# Antibody substitutions against a winged helix-turn-helix protein from Amycolatopsis

Target sequence: MQITITPPLAPEDRLFLEDAAEGGALAHRARIVLLAAEGMAVKDIVTTLGVSKPTVILWRKRYAAEGIAGLADRPKPGRPRRVRPVVP

Starting antibody Fv, numbered sequentially along each chain: VH: QVQLQQSGAELARPGASVKLSCKATGYTFTRYYMQWVKQRPGQGMEWIGAIFALLDLIRYTQKFKGKATLTADKSSSTAFMQLRSLASEDSAVYYCARLPFSPFGDDDSYWGQGTTLTVSS VL: QAVVTQESALTTSPGETVTLTCRSSTGAVTPLNYANWVQEKPDHLFTGLIGGNNKRTPGVPARFSGSLIGDKAALTITGAQTEDEAIYFCALFLRDQLVFGGGTKLTVL

Here is the predicted structure of the unmutated complex.
């Protein structure tokens, strides 16, 4: 199942994302959102930016759901500790 | 209840710098833009710029680049604006505001009470 | 350079409906300009009324409503009250900046 959603780009977010796209920690995330808002297909964003398809989908979805706040890092879930049964 | 509490009135000499503060309560400070606005009698209201603290994103109106510096302290939910090289035209009331210009989130509009800056010669 | 224009002054009476308008020099006001309306009372007391073109901030009386009418943003006060005497500013996001109108002084006689 493939969901293609062009996120609405808030005018204020566009200004801040254009600045962030110049370089730095958020550059790839900003570039993904800007290209998606202009209508570029996921496969073309992958090729243009040299990032993985899951990465493109992730940041598109996050921006669509939360706006610019969605581009922040989230705390990673801790790796579950696996407790193996002990055989007496 | 959302509140934006600004620092008290400032009196400064030409050429000095001043740092104004805006403490936010009642919402998640880092997830909304904080806008700064200048109001002078007879000159109307001017947008200075905004900061998005969660991502350390800052933008200034061209007129205020080099004049204003916006920062934030996430742990205290406080936004700051430093104004440098003060001149008589910097005398004004300065507001912090949370203004919605986005299809995301709520559309609530909140304003601080203003900080009066007087630059005397 | 973008200019936002409002009526300089309007007079109304208690109980009447009054509409304030907000026009852009760059063209028709659209939903993407995200009109905001703010009320200023004496001593620089600012109260945000409307954001996102038509959404009342919690606590704002229901008599205040925002809309887009023709090419303009509008603030309508249905059943004006004496305490509504104030200056009303609109703000529009135009091109790449936030632009405020000059404010409308509303007198309620």
């Amino acid at each position: 199942m493939q969901i293609t959603i062009t996120p609405p780009l808030a005018p204020e977010d566009r200004l801040f994302l254009e600045d962030a796209a110049e370089g730095g920690a958020l550059a790839h995330r900003a570039r993904i959102v800007l290209l998606a808002a202009e209508g570029m297909a996921v496969k073309d964003i992958v090729t243009t930016l040299g990032v993985s398809k899951p990465t493109v989908i992730l940041w598109r979805k996050r921006y669509a759901a939360e706006g610019i706040a969605g581009l922040a890092d989230r705390p990673k879930p801790g790796r579950p500790r696996r407790v193996r049964p002990v055989v007496p | 209840q959302v509140q934006l509490q600004q620092s008290g009135a400032e009196l400064a000499r030409p050429g000095a710098s001043v740092k104004l503060s805006c403490k936010a309560t009642g919402y998640t400070f880092t997830r909304y833009y904080m806008q700064w606005v200048k109001q002078r009698p007879g000159q109307g209201m001017e947008w200075i710029g905004a900061i998005f603290a969660l991502l350390d994103l800052i933008r200034y109106t061209q007129k205020f680049k080099g004049k204003a510096t916006l920062t934030a302290d996430k742990s205290s939910s406080t936004a700051f604006m430093q104004l440098r090289s003060l001149a008589s035209e910097d005398s004004a009331v300065y507001y912090c505001a949370r203004l919605p210009f986005s299809p995301f989130g709520d559309d609530d509009s909140y304003w601080g009470q203003g900080t009066t800056l007087t630059v005397s010669s | 350079q973008a200019v936002v224009t409002q009526e300089s002054a309007l007079t109304t009476s208690p109980g009447e409906t009054v509409t304030l308008t907000c026009r852009s020099s760059t063209g028709a006001v659209t939903p993407l300009n995200y009109a905001n309306w703010v009320q200023e009372k004496p001593d620089h007391l600012f109260t945000g009324l409307i954001g996102g073109n038509n959404k009342r901030t919690p606590g704002v009386p229901a008599r205040f409503s925002g809309s887009l009418i023709g090419d303009k943003a509008a603030l309508t006060i249905t059943g004006a009250q004496t305490e509504d005497e104030a200056i009303y500013f609109c703000a529009l996001f135009l091109r790449d900046q936030l632009v405020f109108g000059g404010g409308t002084k509303l007198t309620v006689l």

Every structure and outcome here is a computer prediction, not a laboratory measurement.

## Heavy-chain Leu54→Asn + light-chain Asp96→Asn

How do these substitutions affect complex formation, with the starting design as the reference?

Complex formation is predicted to be strongly disfavoured. In the reference, heavy-chain Leu54 rests against target Ala69 and Ala72, and light-chain Asp96 against target Leu15. The variant cannot be placed reliably. A polar asparagine may suit the two alanines poorly, but either substitution could be responsible.

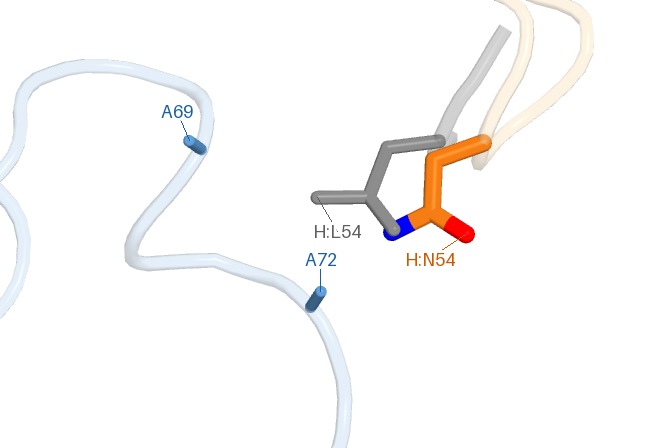
Heavy-chain Leu54→Asn is overlaid on the reference pose near target Ala69 and Ala72, with the old side chain gray, the new one orange and target residues blue. Throughout, dashed lines are the polar contacts of just the one model drawn; a bond that most other predictions lack is treated as absent in the text.

## Heavy-chain Tyr33→Phe + Phe52→Tyr + Arg59→Ile

Would dropping this design mean missing a better binder?

No, predicted binding declines sharply, and no dependable pose emerges. Heavy-chain Tyr33 lies against target Glu12, Phe16 and Ile68 and hydrogen-bonds to Asp13. Heavy-chain Arg59 covers target Leu15 and Phe16 and forms a salt bridge with Asp19. Their replacements can make neither polar link, while tyrosine at heavy-chain 52 adds a hydroxyl to a ring that meets nonpolar target Ile68 and Ala69. All three could contribute.

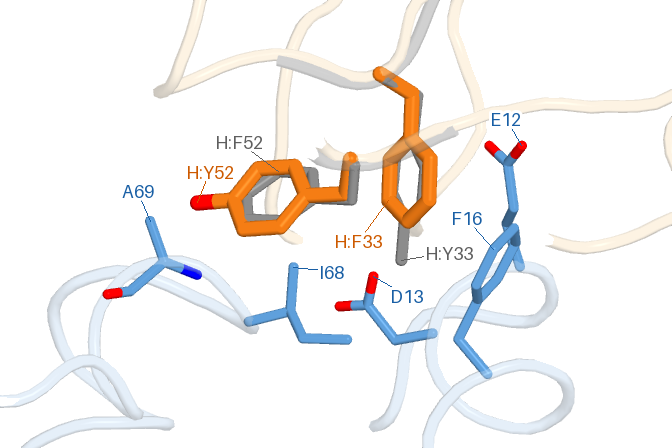
Heavy-chain Tyr33→Phe + Phe52→Tyr are overlaid on the reference pose beside target Glu12, Asp13, Phe16, Ile68 and Ala69.

## Light-chain Ala35→Val + Lys55→Asn + Thr57→Asn

Is this variant predicted to bind more strongly?

Yes, it appears to, and it becomes the reference. These positions, in light-chain CDR1 and CDR2, make no steady target contact before or after. Heavy-chain Phe104 gains a contact with target Ala65, which suggests an indirect effect, though no single substitution can be credited.

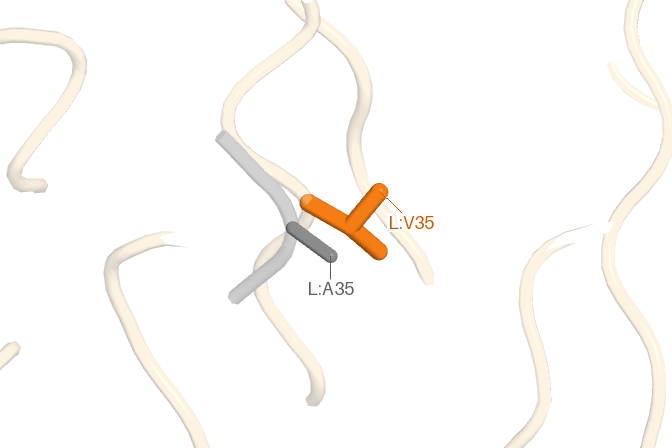
Light-chain Ala35→Val is shown, with no target residue close enough to draw.

## Heavy-chain Arg31→Gly + Ile58→Thr + light-chain Phe93→Ala

If only improved binders are worth making, does this design qualify?

It does not; predicted binding falls steeply. Heavy-chain 31 loses its salt bridge to target Glu66, and light-chain 93 loses its contacts with target Pro11, Glu12 and Leu15. Heavy-chain 58 only grazes target Phe16 and Asp19 either way, and heavy-chain Phe104 lets go of target Ala65. Removing two large contacting side chains is the likeliest cause.

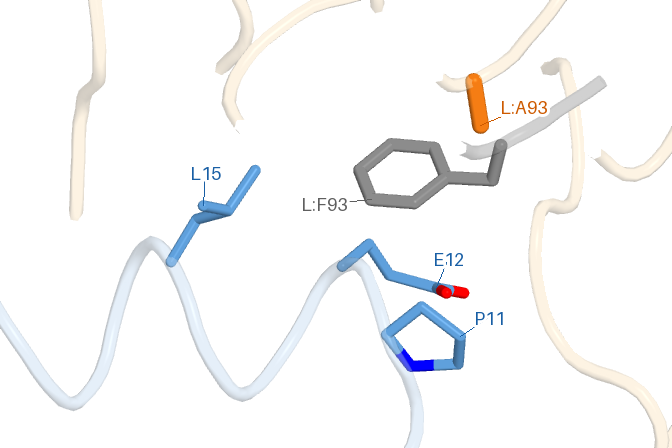
Light-chain Phe93→Ala is shown beside target Pro11, Glu12 and Leu15.

## Light-chain Asn33→His

What does this substitution do to complex formation?

Complex formation is predicted to be favoured, and this design becomes the reference. Neither asparagine nor histidine at this CDR1 position touches the target steadily, so the contacts do not explain the gain.

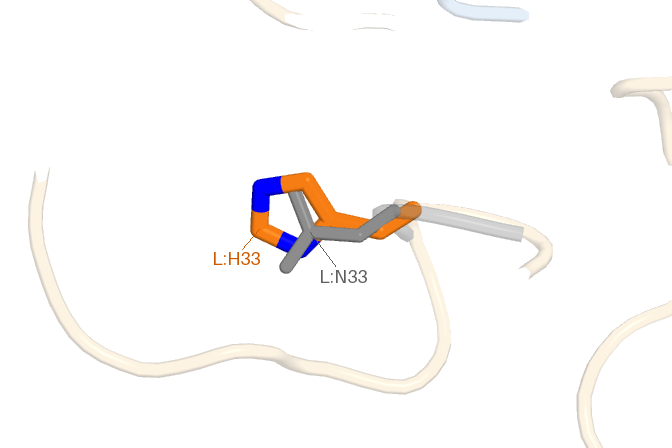
Light-chain Asn33→His is shown, with no target residue within drawing range.

## Heavy-chain Tyr33→His + Leu57→Asn

Would skipping this pair mean overlooking a better binder?

No, expected binding is much weaker, and the pose is uncertain. Heavy-chain Leu57 sits against target Phe16, Leu26 and Ile68, a hydrophobic patch that heavy-chain Tyr33 partly shares. Both replacements are more polar and probably cover it less well. The shorter histidine may also miss target Asp13.

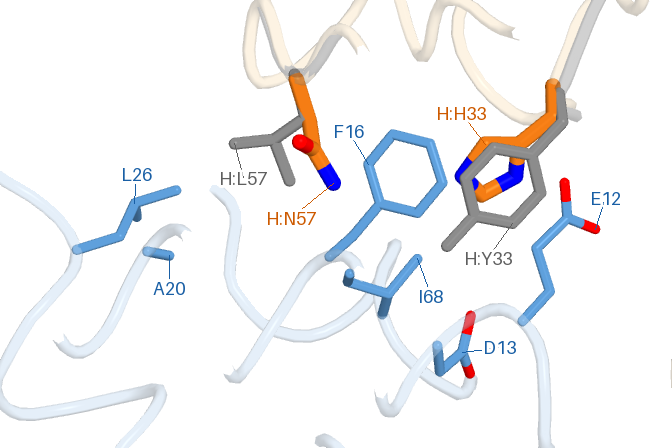
Heavy-chain Tyr33→His + Leu57→Asn are overlaid on the reference pose among target Glu12, Asp13, Phe16, Ala20, Leu26 and Ile68.

## Light-chain Phe93→Ala

Is this substitution, made alone, predicted to strengthen binding?

No, the variant appears to bind far more weakly. Phenylalanine at this CDR3 position spans target Pro11, Glu12 and Leu15, whereas alanine reaches only Pro11. Heavy-chain Phe101 gains contact with target Glu12, evidently without compensating. A methyl group seems too small to cover this stretch of helix.

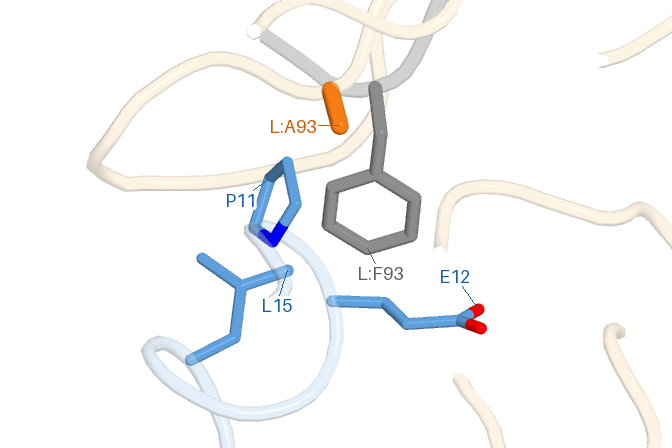
Light-chain Phe93→Ala is shown against target Pro11, Glu12 and Leu15.

## Heavy-chain Tyr33→Asn + Leu57→Ile

Does this pair earn a place among the improved binders?

It does not; computed binding drops heavily, with no trustworthy pose. Asparagine lacks the ring with which heavy-chain Tyr33 meets target Glu12, Phe16 and Ile68. Isoleucine keeps heavy-chain 57 hydrophobic but branches nearer the backbone, which may alter its fit against target Phe16, Leu26 and Ile68. The two effects cannot be separated.

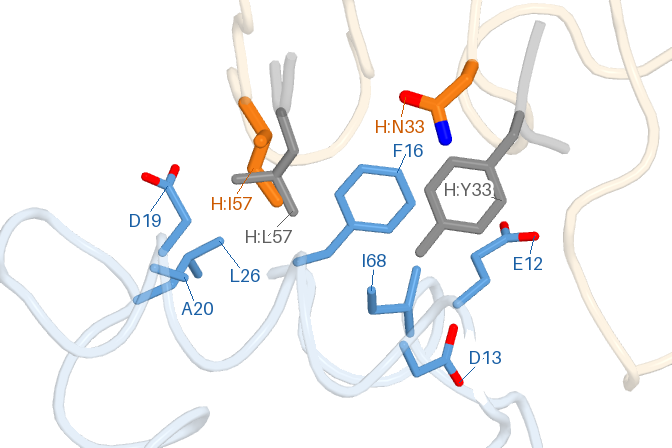
Heavy-chain Tyr33→Asn + Leu57→Ile are shown with target Glu12, Asp13, Phe16, Asp19, Ala20, Leu26 and Ile68.

## Heavy-chain Gln35→His + Phe101→Met

How does complex formation respond to these substitutions?

It is predicted to be strongly disfavoured. Heavy-chain Gln35 hydrogen-bonds to target Glu12, which histidine merely brushes. At heavy-chain 101, phenylalanine skims target Ala10, Pro11 and Glu12, and methionine skims only Glu12. The lost hydrogen bond is a plausible cause, since a carboxylate at an interface benefits from a well-placed donor, but the methionine may matter too.

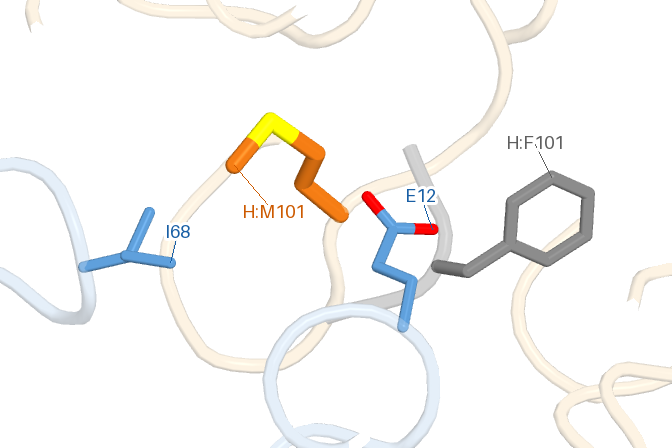
Heavy-chain Phe101→Met is shown near target Glu12 and Ile68.

## Light-chain Val35→Ala + Phe93→Lys

Would leaving this design out sacrifice a better binder?

No, modelled binding declines greatly, and the complex has no reliable pose. Lysine brings a charge to the site where light-chain Phe93 meets target Pro11, Glu12 and Leu15. Despite the nearby glutamate, that may suit the proline and leucine poorly. Light-chain Val35 has no steady target contact, but reverting it undoes part of an earlier favourable set.

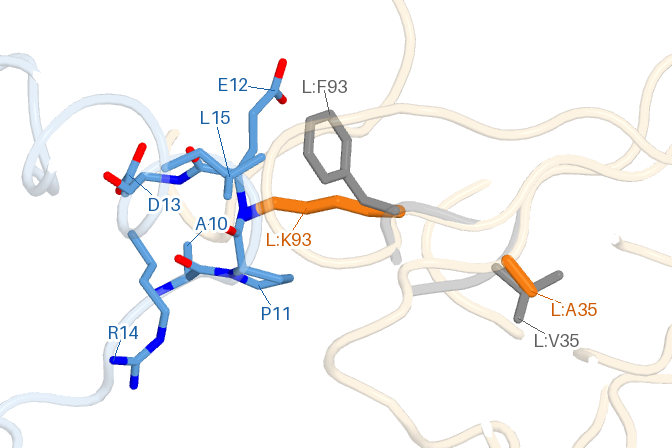
Light-chain Val35→Ala + Phe93→Lys are overlaid on the reference pose near target residues Ala10 through Leu15.

## Heavy-chain Arg31→Leu + light-chain Phe93→Ile + Arg95→Lys

Is stronger binding predicted for this variant?

No, it appears far weaker and cannot be positioned with confidence. Leucine cannot keep the salt bridge from heavy-chain 31 to target Glu66. Lysine retains the charge of light-chain Arg95, which pairs with target Glu18, but has a shorter reach. Isoleucine keeps light-chain 93 hydrophobic beside target Pro11, Glu12 and Leu15. This design alone cannot apportion the loss.

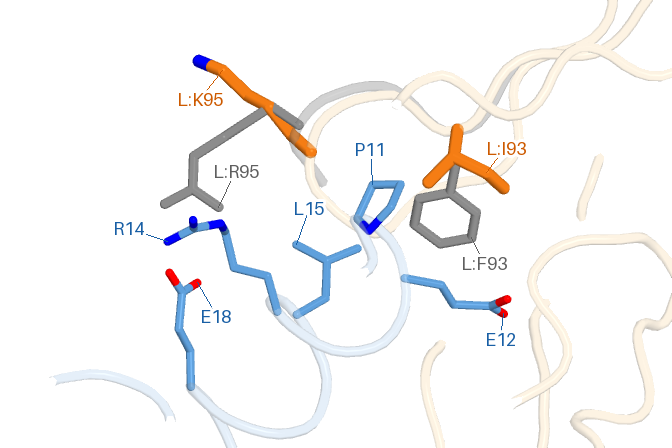
Light-chain Phe93→Ile + Arg95→Lys are overlaid on the reference pose beside target Pro11, Glu12, Arg14, Leu15 and Glu18.

## Heavy-chain Gly105→Gln + light-chain Phe93→Ile

With a budget only for improvements, does this pair qualify?

It does; predicted binding goes up, and this design becomes the reference. Light-chain Ile93 keeps the contacts with target Pro11, Glu12 and Leu15, so a sizeable hydrophobic side chain seems sufficient without a ring. Heavy-chain 105, in CDR3, has no steady target contact either way, while heavy-chain Ala50 newly meets target Phe16. Neither substitution can claim the gain alone, but the previous design's loss now seems more likely to involve its arginine replacements.

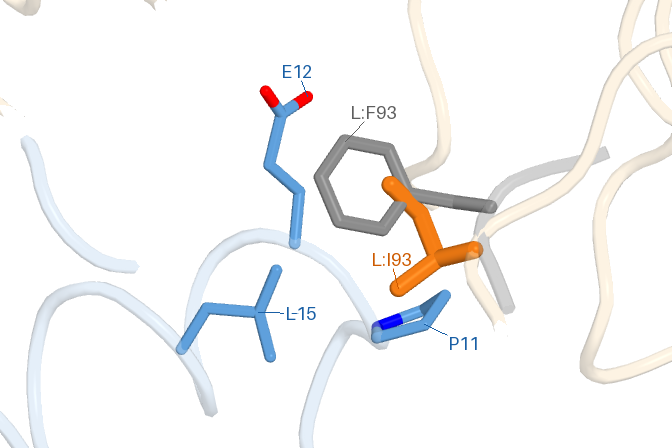
Light-chain Phe93→Ile is shown beside target Pro11, Glu12 and Leu15.

## Heavy-chain Arg31→Tyr + Leu54→Ile

What is the expected effect on complex formation?

It is predicted to be heavily disfavoured. Heavy-chain Tyr31 makes no steady contact in place of the salt bridge to target Glu66. Heavy-chain Ile54 keeps target Ala72 but loses Ala69, and heavy-chain Ala50 parts from target Phe16. The missing charge, the altered branching or both may be responsible.

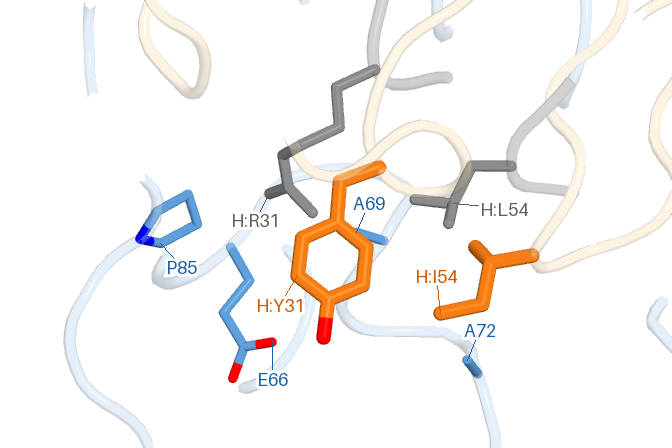
Heavy-chain Arg31→Tyr + Leu54→Ile are shown with target Glu66, Ala69, Ala72 and Pro85.

## Heavy-chain Leu57→Val + Phe104→Thr

Would setting this design aside mean missing a better binder?

No, predicted binding declines steeply, and no pose is convincing. Heavy-chain Phe104 reaches from CDR3 to target Pro8, Ala10 and the whole run from Tyr63 to Gly67. Threonine is probably too small to span these, and valine shortens the reach of heavy-chain 57 toward target Phe16, Leu26 and Ile68.

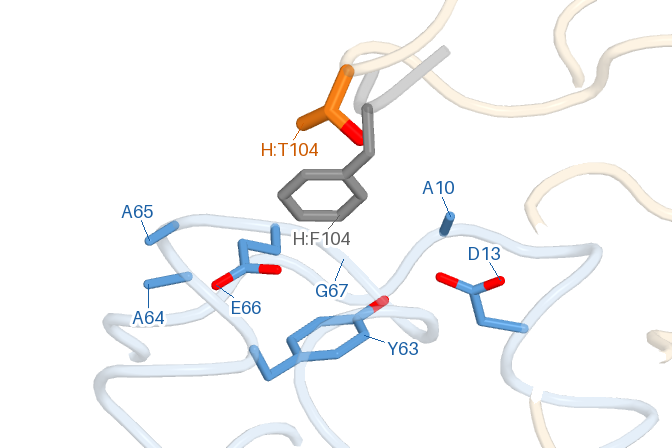
Heavy-chain Phe104→Thr is shown near target Ala10, Asp13 and Tyr63 through Gly67.

## Heavy-chain Phe52→Gln

Is this variant predicted to hold the target more tightly?

No, it appears to bind much more weakly. The CDR2 phenylalanine lies against target Ile68 and Ala69, which glutamine only grazes. Heavy-chain Ala50 also loses target Phe16, and heavy-chain Leu57 loses target Leu26. The nonpolar ring thus seems both to cover its own patch and to help seat its neighbours.

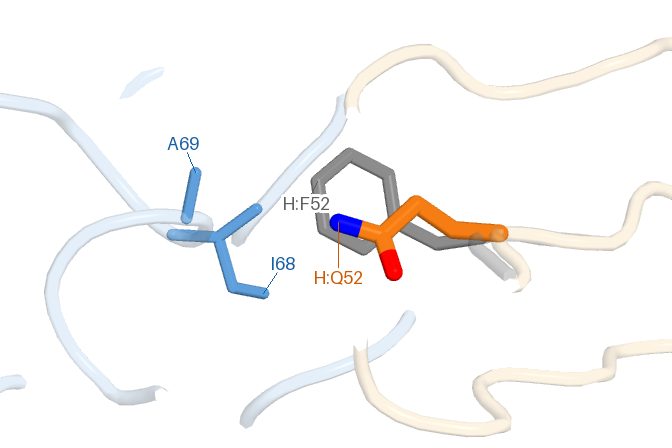
Heavy-chain Phe52→Gln is shown beside target Ile68 and Ala69.

## Heavy-chain Ala50→Ser + Phe104→Ser + light-chain Asp96→Thr

Does this design make the cut for improved binding?

It does not; expected binding falls sharply. Heavy-chain Ser104 keeps none of the phenylalanine's steady contacts, and heavy-chain Pro103 loses target Ala10. Heavy-chain Ser50 retains target Phe16 and adds a hydrogen bond to Glu12, while heavy-chain Arg31 gains target Ala69. Light-chain 96 just brushes target Leu15 either way. Losing the ring probably outweighs the new contacts.

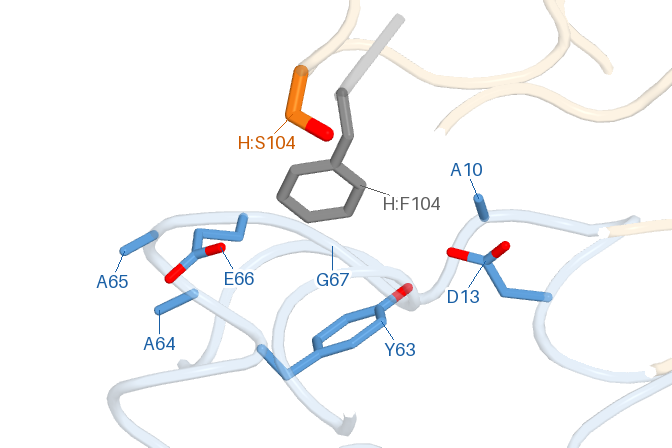
Heavy-chain Phe104→Ser is shown near target Ala10, Asp13 and Tyr63 through Gly67.

## Heavy-chain Arg31→Ala + Phe101→Val + Phe104→Ile

How do these substitutions bear on complex formation?

It is predicted to be greatly disfavoured, leaving the pose unresolved. Alanine cannot form the salt bridge to target Glu66, and valine shrinks a side chain that lightly touches target Ala10, Pro11 and Glu12. Isoleucine at heavy-chain 104 is hydrophobic but may lack the breadth to cover target Tyr63 through Gly67. Any of the three could contribute.

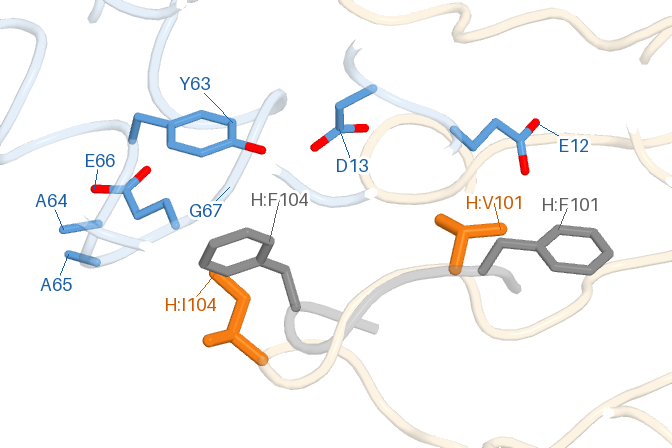
Heavy-chain Phe101→Val + Phe104→Ile are shown with target Glu12, Asp13 and Tyr63 through Gly67.

## The overall best design

The best design carries heavy-chain Gly105→Gln and light-chain Asn33→His + Ala35→Val + Lys55→Asn + Thr57→Asn + Phe93→Ile. It is predicted to bind far better than the start, with a confidently modelled interface. Of these positions, only light-chain 93 steadily touches the target.

Its sequence: VH: QVQLQQSGAELARPGASVKLSCKATGYTFTRYYMQWVKQRPGQGMEWIGAIFALLDLIRYTQKFKGKATLTADKSSSTAFMQLRSLASEDSAVYYCARLPFSPFQDDDSYWGQGTTLTVSS VL: QAVVTQESALTTSPGETVTLTCRSSTGAVTPLHYVNWVQEKPDHLFTGLIGGNNNRNPGVPARFSGSLIGDKAALTITGAQTEDEAIYFCALILRDQLVFGGGTKLTVL

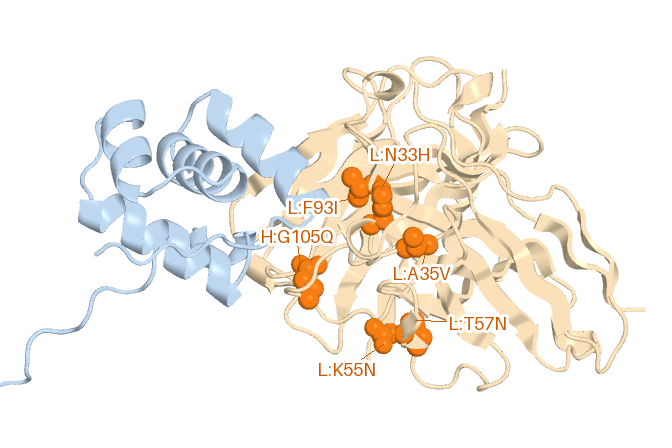
The whole final complex is shown with the target pale blue, the antibody pale orange and side chains that differ from the start as orange spheres.

## What this target wants from a binder

The predictions favour hydrophobic coverage of a largely helical surface. Heavy-chain Phe52, Leu54, Leu55 and Leu57 together cover target Phe16, Leu26, Ile68, Ala69, Leu71 and Ala72, and heavy-chain Phe104 spans target Pro8, Ala10 and Tyr63 through Gly67. Light-chain 93 appears to need a substantial nonpolar side chain, phenylalanine or isoleucine, against target Pro11, Glu12 and Leu15.

They also favour keeping partners for the target's acidic residues: heavy-chain Arg31 for Glu66, Arg59 for Asp19, Gln35 for Glu12 and Tyr33 for Asp13, with the tyrosine ring also meeting target Phe16 and Ile68.

The clearest substitutions to avoid are heavy-chain Phe52→Gln and light-chain Phe93→Ala, each very costly on its own in the predictions. The other warnings rest on combined substitutions, but point the same way: avoid shrinking the hydrophobic contacts, making them polar, or removing the partners of the acidic residues.